Mutational analysis of a nanobody against a gammaproteobacterial peptidase

The target is a peptidase from Gammaproteobacteria, possibly one domain of it.

Target sequence: MFKGWRYVYFTALWLAVAGQAAAHDLSHDEALKLHKKGKILSSQTFIDHALERHPKARLLELELEKKHHRYIYEVELLTVHGQVRELKFDASSGELLEDEEDD

Starting nanobody, numbered sequentially along the chain: QVQLVESGGGLVQPGGSLRLSCAASGITSDIRRMGWYRQAPGKQRELVARSYLDGVIKYADSVKGRFTISRDNDKSTVYLQMNSLKPEDTAVYYCNIKVATGGPFFVRSSWGQGTQVTVSS

Predicted complex (target, then binder):
């Protein structure tokens, strides 16, 4: 079925705590712990960067995902033109990875 | 744990209709986004329909006017009404929800197992 994407292990690791081998979206508390440990930048950093690229946009969602050994922040915005943008950043380095219309 | 179970898939002739359901359990906070995605063999998963808590709804261009996303909050169920089905709509359809996890915009995703939709003569 999901050959290329079957490694999202959320169903098998629902007992897992705090971002172990689960390779799942992380909670707000888990994100704060990772930030406190210096593993990732603050969520506000990525919100600010996203709004700099899309002035006056409105924040819709913020999601932290662990993918193998990388943390990805996903920021979704509603632009003043009614377009939904999805930005993805490497949460540790701050590098912008994607800025796409989220159709 | 949040669990999602899709149902309502099946075999249908072109021009037919199907209604997919996604029953959610284990929800302990607000559902901020709900959506349907699909994946045909050999293709990447793609958005079909998405609904945000603030009323924003997005459809893929290929399904606009034919598909409608909706929800029943009392049953914790999200629906996809699919009309005027085409062979190109053949895929496994997946439900996805994003629930609040603490911060004002912070979410986590949950995915269903998928339900097969086949549109063939």
């Amino acid at each position: 079925m999901f050959k290329g994407w079957r490694y999202v292990y959320f169903t098998a690791l629902w007992l897992a705590v705090a971002g172990q081998a689960a390779a799942h979206d992380l909670s707000h508390d888990e994100a704060l712990k990772l930030h406190k440990k210096g593993k990732i930048l603050s969520s506000q950093t990525f919100i600010d960067h996203a709004l700099e690229r899309h002035p006056k946009a409105r924040l819709l969602e913020l999601e932290l995902e662990k993918k193998h050994h990388r943390y990805i922040y996903e920021v979704e915005l509603l632009t003043v033109h009614g377009q939904v943008r999805e930005l993805k950043f490497d949460a540790s380095s701050g590098e912008l990875l994607e800025d796409e219309e989220d159709d | 744990q949040v669990q999602l179970v899709e149902s309502g898939g099946g075999l249908v002739q072109p021009g037919g209709s199907l209604r997919l359901s996604c029953a959610a359990s284990g929800i302990t906070s607000d559902i901020r986004r709900m959506g349907w995605y699909r994946q045909a063999p050999g293709k990447q998963r793609e958005l079909v329909a998405r609904s945000y808590l603030d009323g924003v709804i997005k459809y893929a261009d290929s399904v606009k006017g034919r598909f409608t996303i909706s929800r029943d909050n009392d049953k914790s169920t999200v629906y996809l009404q699919m009309n005027s089905l085409k062979p190109e709509d053949t895929a496994v359809y997946y439900c996805n929800i994003k629930v609040a996890t603490g911060g004002p915009f912070f979410v986590r995703s949950s995915w269903g197992q998928g339900t097969q939709v086949t549109v063939s003569s």

All structures and binding effects described here are computed, not measured.

With Arg50Leu in the binder's CDR2, the predicted complex is about as tight as with the starting design, which remains the baseline. Leucine gives up a salt bridge to target Asp102 and only grazes that residue. Binder Arg33 switches a salt bridge from target Glu61 to Asp102, which may compensate.

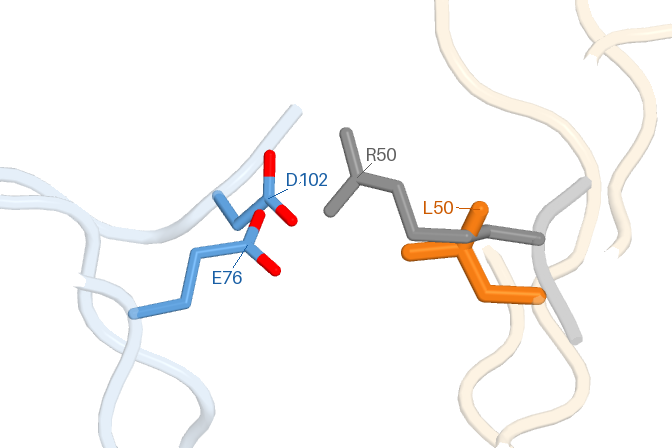
Arg50Leu near target Glu76 and Asp102, with the old side chain gray, the new one orange and target residues blue. Dashes in these pictures mark polar contacts in a single prediction; some don't hold up in repeat predictions, and the text doesn't count them.

Once Arg33Glu in CDR1 and Phe106Val in CDR3 are in the sequence, predicted affinity is far lower. In the baseline, Arg33 pairs with target Glu61 and Glu76, while Phe106 sits among target Ser27, His28, Ala31, Leu62, Leu64 and Tyr73. The candidate cannot be placed reliably, and the charge reversal, the lost ring or both could be responsible.

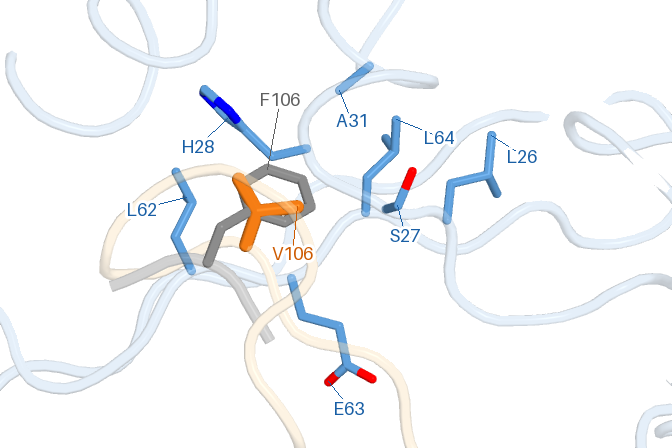
Phe106Val overlaid on the baseline pose, with target His28, Ala31, Leu62 and Leu64.

Introducing Arg108Pro in CDR3 gives a large decline in predicted binding. The arginine lies against target Asp25 and Ser27 and hydrogen-bonds to the Asp25 backbone. No dependable pose emerges for proline, which cannot donate a hydrogen bond and may distort the loop.

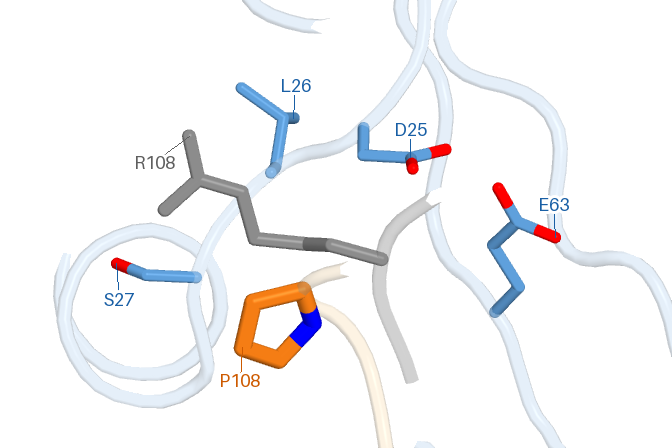
Arg108Pro beside target Asp25, Leu26 and Ser27.

The complex bearing Arg50His and Phe106Tyr is likely far looser than the baseline, and its geometry is uncertain. Histidine probably weakens the pairing with target Asp102, while tyrosine brings a hydroxyl to the largely nonpolar site around target Leu62. Since binder position 50 tolerates leucine, suspicion falls on the tyrosine, although it is not tested alone.

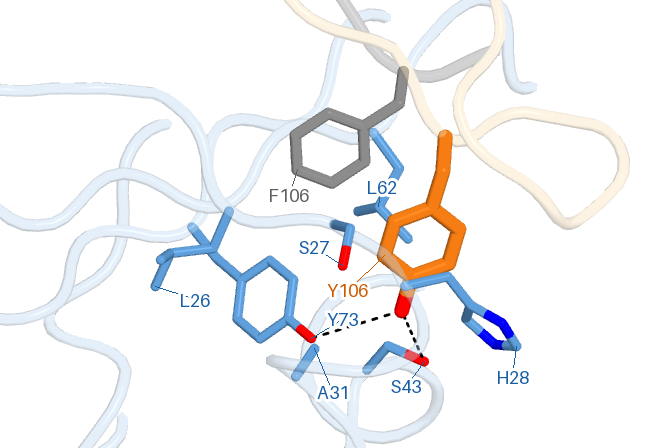
Phe106Tyr among target His28, Ala31, Leu62 and Tyr73.

With Val107His in CDR3, expected affinity falls sharply. Valine rests against target Glu61 and Glu63 and shares a backbone hydrogen bond with Leu62 on the same strand. Histidine's contacts are unresolved, but losing a compact, beta-branched residue may upset this strand pairing.

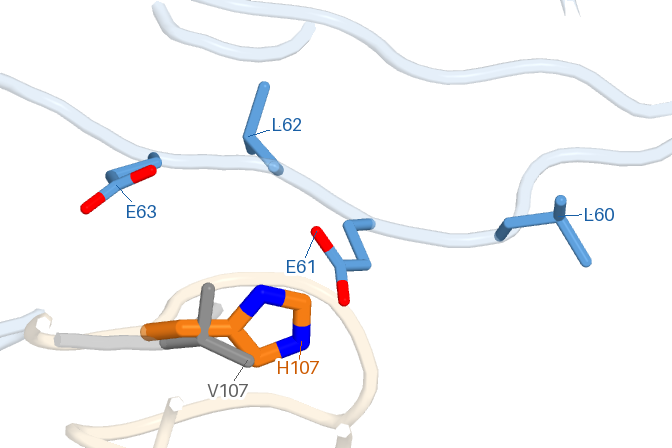
Val107His overlaid on the baseline pose, along target Glu61, Leu62 and Glu63.

Introducing Gly103Gln in CDR3 improves predicted binding, and this candidate becomes the baseline. Glycine hardly reaches target His28, whereas glutamine lies against this helix residue and hydrogen-bonds to it, a plausible source of the gain. Binder Phe105 also shifts from target Glu61 to Leu60, and binder Ser109 loses a hydrogen bond to target Asp25.

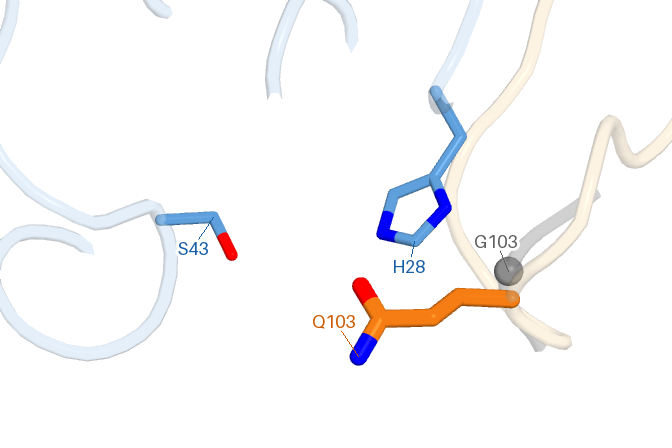
Gly103Gln with target His28 and Ser43.

The binder bearing Thr101Arg in CDR3 likely forms a looser complex than the baseline does. Threonine hydrogen-bonds to the backbone of target His28. The candidate has no reliable placement, though the long arginine may fit poorly so close to the helix.

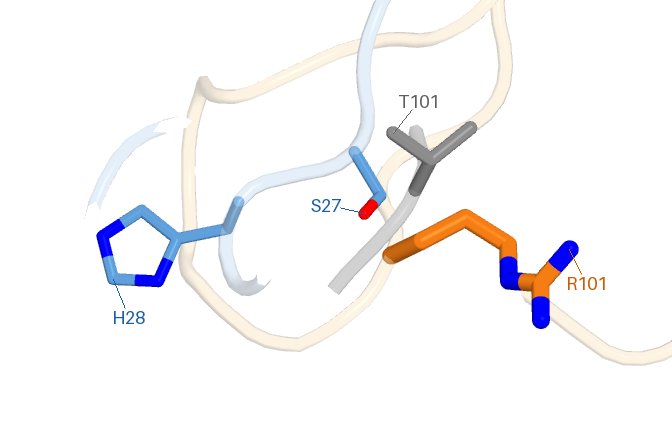
Thr101Arg beside target Ser27 and His28.

Once Ser109Lys is in CDR3, predicted affinity is essentially unchanged, and the mutation is not kept. Lysine retains the backbone hydrogen bond to target Asp25 and adds salt bridges to target Glu63 and Glu65, while binder Arg108 gains one to Asp25. The cost of desolvating these charges may cancel their attraction.

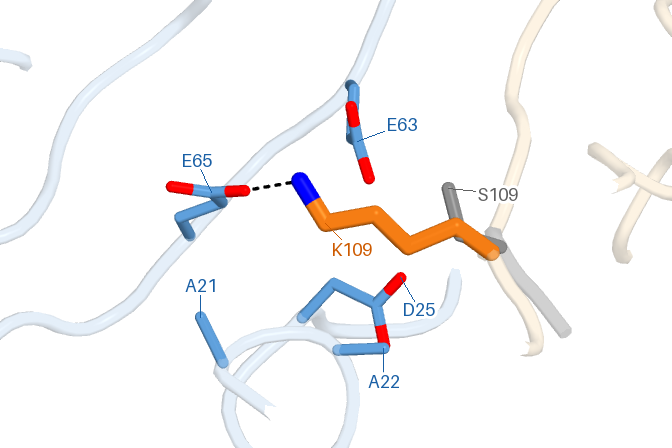
Ser109Lys with target Asp25, Glu63 and Glu65.

Introducing Asp54Glu in CDR2 together with Val107Asn produces a steep decline in predicted binding. In the baseline, Asp54 forms a salt bridge with target Arg58, and Val107 pairs with the backbone of target Leu62. The new contacts cannot be assigned. Asparagine favors strands less than valine does, but this candidate alone cannot separate the mutations.

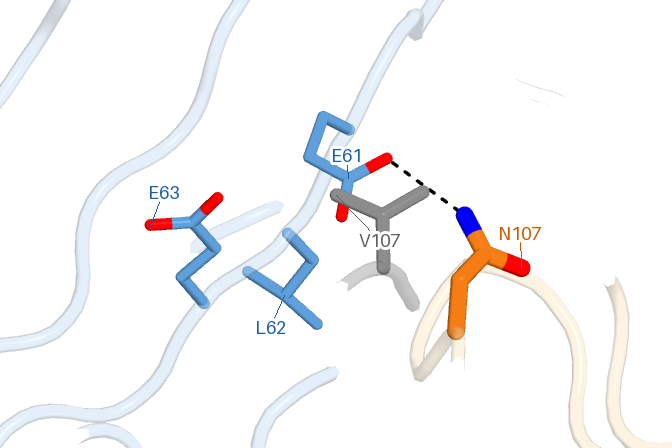
Val107Asn along target Glu61, Leu62 and Glu63.

The complex bearing Phe106Ser is likely much looser than the baseline. No trustworthy pose results, but a small polar serine presumably cannot fill the ring's place between the target's His28 helix and Leu62 strand.

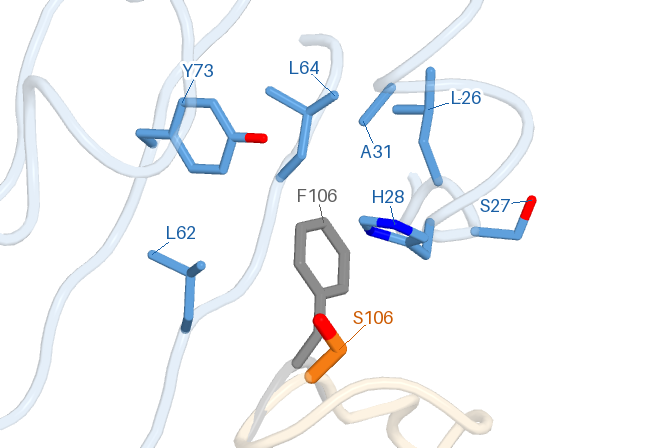
Phe106Ser among target His28, Ala31, Leu62, Leu64 and Tyr73.

With Phe105Gly and Val107Ser in CDR3, computed affinity is far lower and the binding mode is unclear. Both original residues form backbone hydrogen bonds with target Leu62, and Phe105 also covers target Leu59 and Leu60. The smaller replacements probably reduce packing and make the paired segment more flexible.

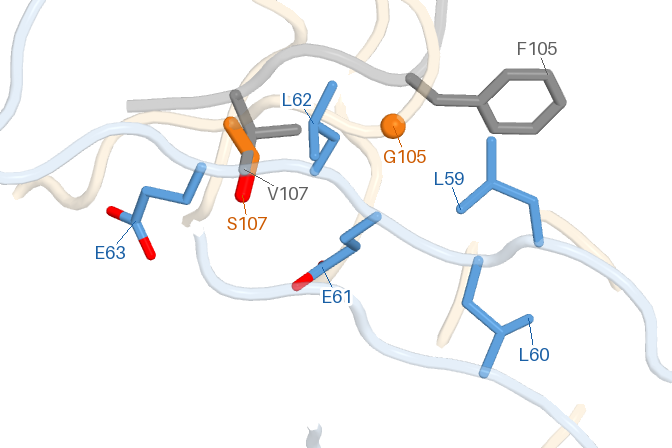
Phe105Gly and Val107Ser overlaid on the baseline pose, along target Leu59 through Glu63.

Introducing Arg32Lys in CDR1 causes a large drop in predicted binding. Arginine only brushes target Leu60, and the lysine candidate cannot be positioned with confidence. The contacts do not explain so large an effect.

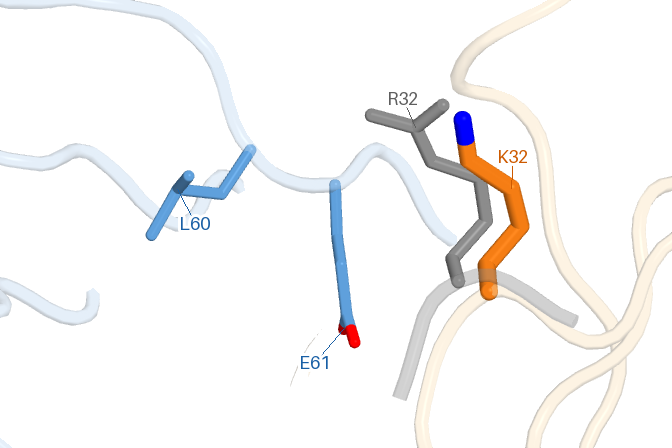
Arg32Lys near target Leu60 and Glu61.

The complex bearing Asp54Glu as its only new mutation is likely tighter, and this candidate becomes the baseline. The longer side chain trades the salt bridge with target Arg58 for packing against Leu60. Binder Arg32 gains a hydrogen bond to the Leu60 backbone, and binder Val56 meets target Leu78, which together may outweigh the lost charge pair. This result points to Val107Asn as the liability in the earlier combination.

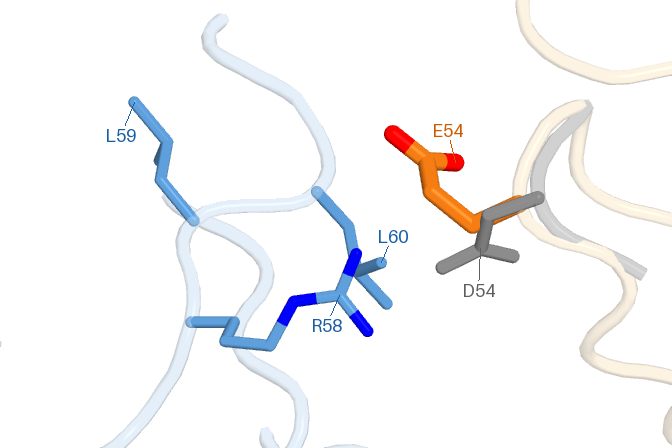
Asp54Glu with target Arg58, Leu59 and Leu60.

Once Ala100Phe and Arg108Glu are in CDR3, predicted affinity is much lower. Alanine has no stable target contact, and phenylalanine only skims target Leu60. Arginine spans target Asp25, Leu26 and Ser27, whereas glutamate keeps only Ser27, perhaps repelled by Asp25. The binder shifts, its Tyr52 and Glu54 leave target Leu60, and Tyr52 loses its hydrogen bond to target Glu76.

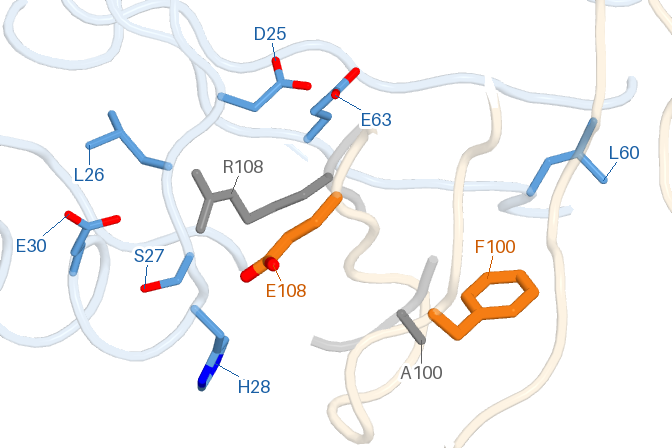
Ala100Phe and Arg108Glu with target Asp25, Leu26, Ser27 and Leu60.

Introducing Arg33Glu with Phe106Trp brings a severe decline in modelled binding. Salt bridges to target Glu61 and Glu76 give way to a negative charge close to both, which is probably repulsive. Tryptophan keeps the phenylalanine's neighbors except target Ser27, but the pose moves and binder Arg50 loses its salt bridge to target Asp102. Neither mutation's share is isolated.

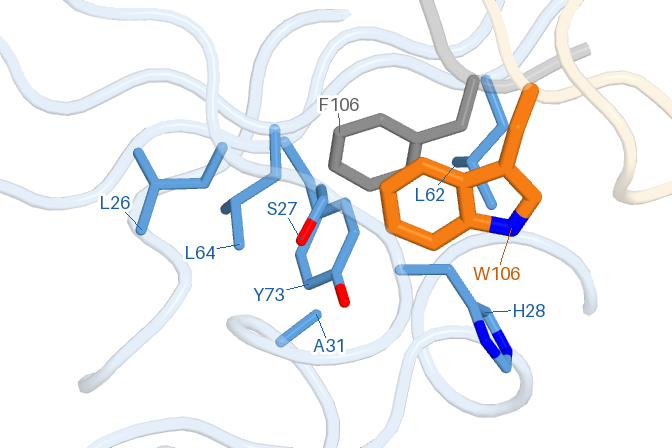
Phe106Trp among target Ser27, His28, Leu62, Leu64 and Tyr73.

The complex bearing Tyr52Phe in CDR2 and Thr101Ser is likely tighter, and both mutations enter the baseline. Tyrosine touches target Leu60 and hydrogen-bonds to Glu76, while phenylalanine lies across target Leu60, Glu61, Glu76 and Val84. Serine gives up threonine's hydrogen bond to target His28. Framework Tyr37 gains a hydrogen bond to the backbone of target Asp103, and binder Arg33 loses its bridge to Glu76. Broader ring packing may explain the gain, but neither mutation is tested separately.

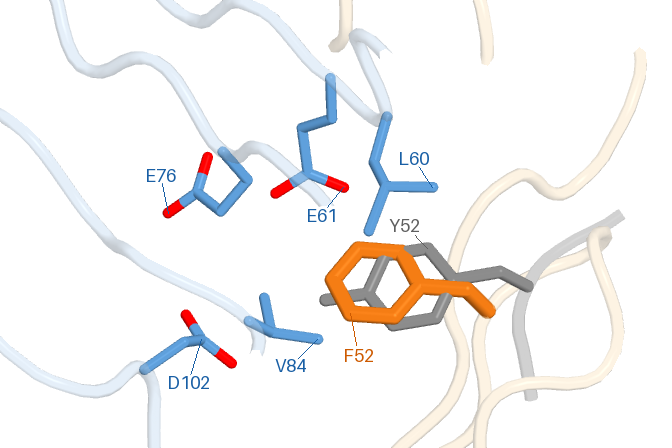
Tyr52Phe with target Leu60, Glu61, Glu76 and Val84.

With Glu54Gln in the sequence, expected affinity is lower, so glutamate stays. Both side chains rest on target Leu60, but binder Arg32 loses its hydrogen bond to that residue's backbone. The negative charge may help orient the arginine.

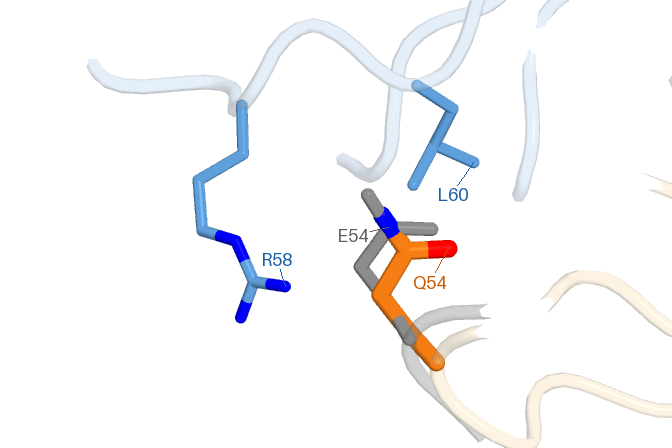
Glu54Gln beside target Arg58 and Leu60.

The best design carries Tyr52Phe, Asp54Glu, Thr101Ser and Gly103Gln. It is predicted to bind far better than the starting nanobody, with a confidently modelled interface.

Final sequence: QVQLVESGGGLVQPGGSLRLSCAASGITSDIRRMGWYRQAPGKQRELVARSFLEGVIKYADSVKGRFTISRDNDKSTVYLQMNSLKPEDTAVYYCNIKVASGQPFFVRSSWGQGTQVTVSS

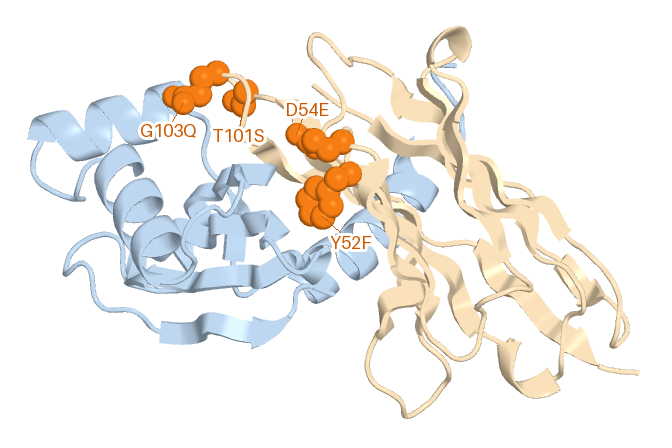
The final complex, with the target pale blue, the binder pale orange and side chains that differ from the start as orange spheres.

The predictions favor a CDR3 that pairs with the backbone of target Leu62 through binder Phe105 and Val107 and seats Phe106 between the target's helix and strand. Every candidate replacing Phe106 or Val107 fares far worse, though several carry a second mutation. Beside target His28, the preference is for glutamine at binder position 103 and a small residue at 101. Around target Leu60, it is for binder Arg32, an aromatic ring at 52 and glutamate at 54.

The target's acidic surface is met by binder Arg33, Arg50, Lys58, Lys98 and Arg108, yet removing the charge at 50 or adding one at 109 makes little predicted difference. The predictions argue against polar replacements for binder Val107, a small residue at 106, proline at 108, arginine at 101 and lysine at 32, and, on the evidence of paired mutations only, against acidic residues at 33 and 108.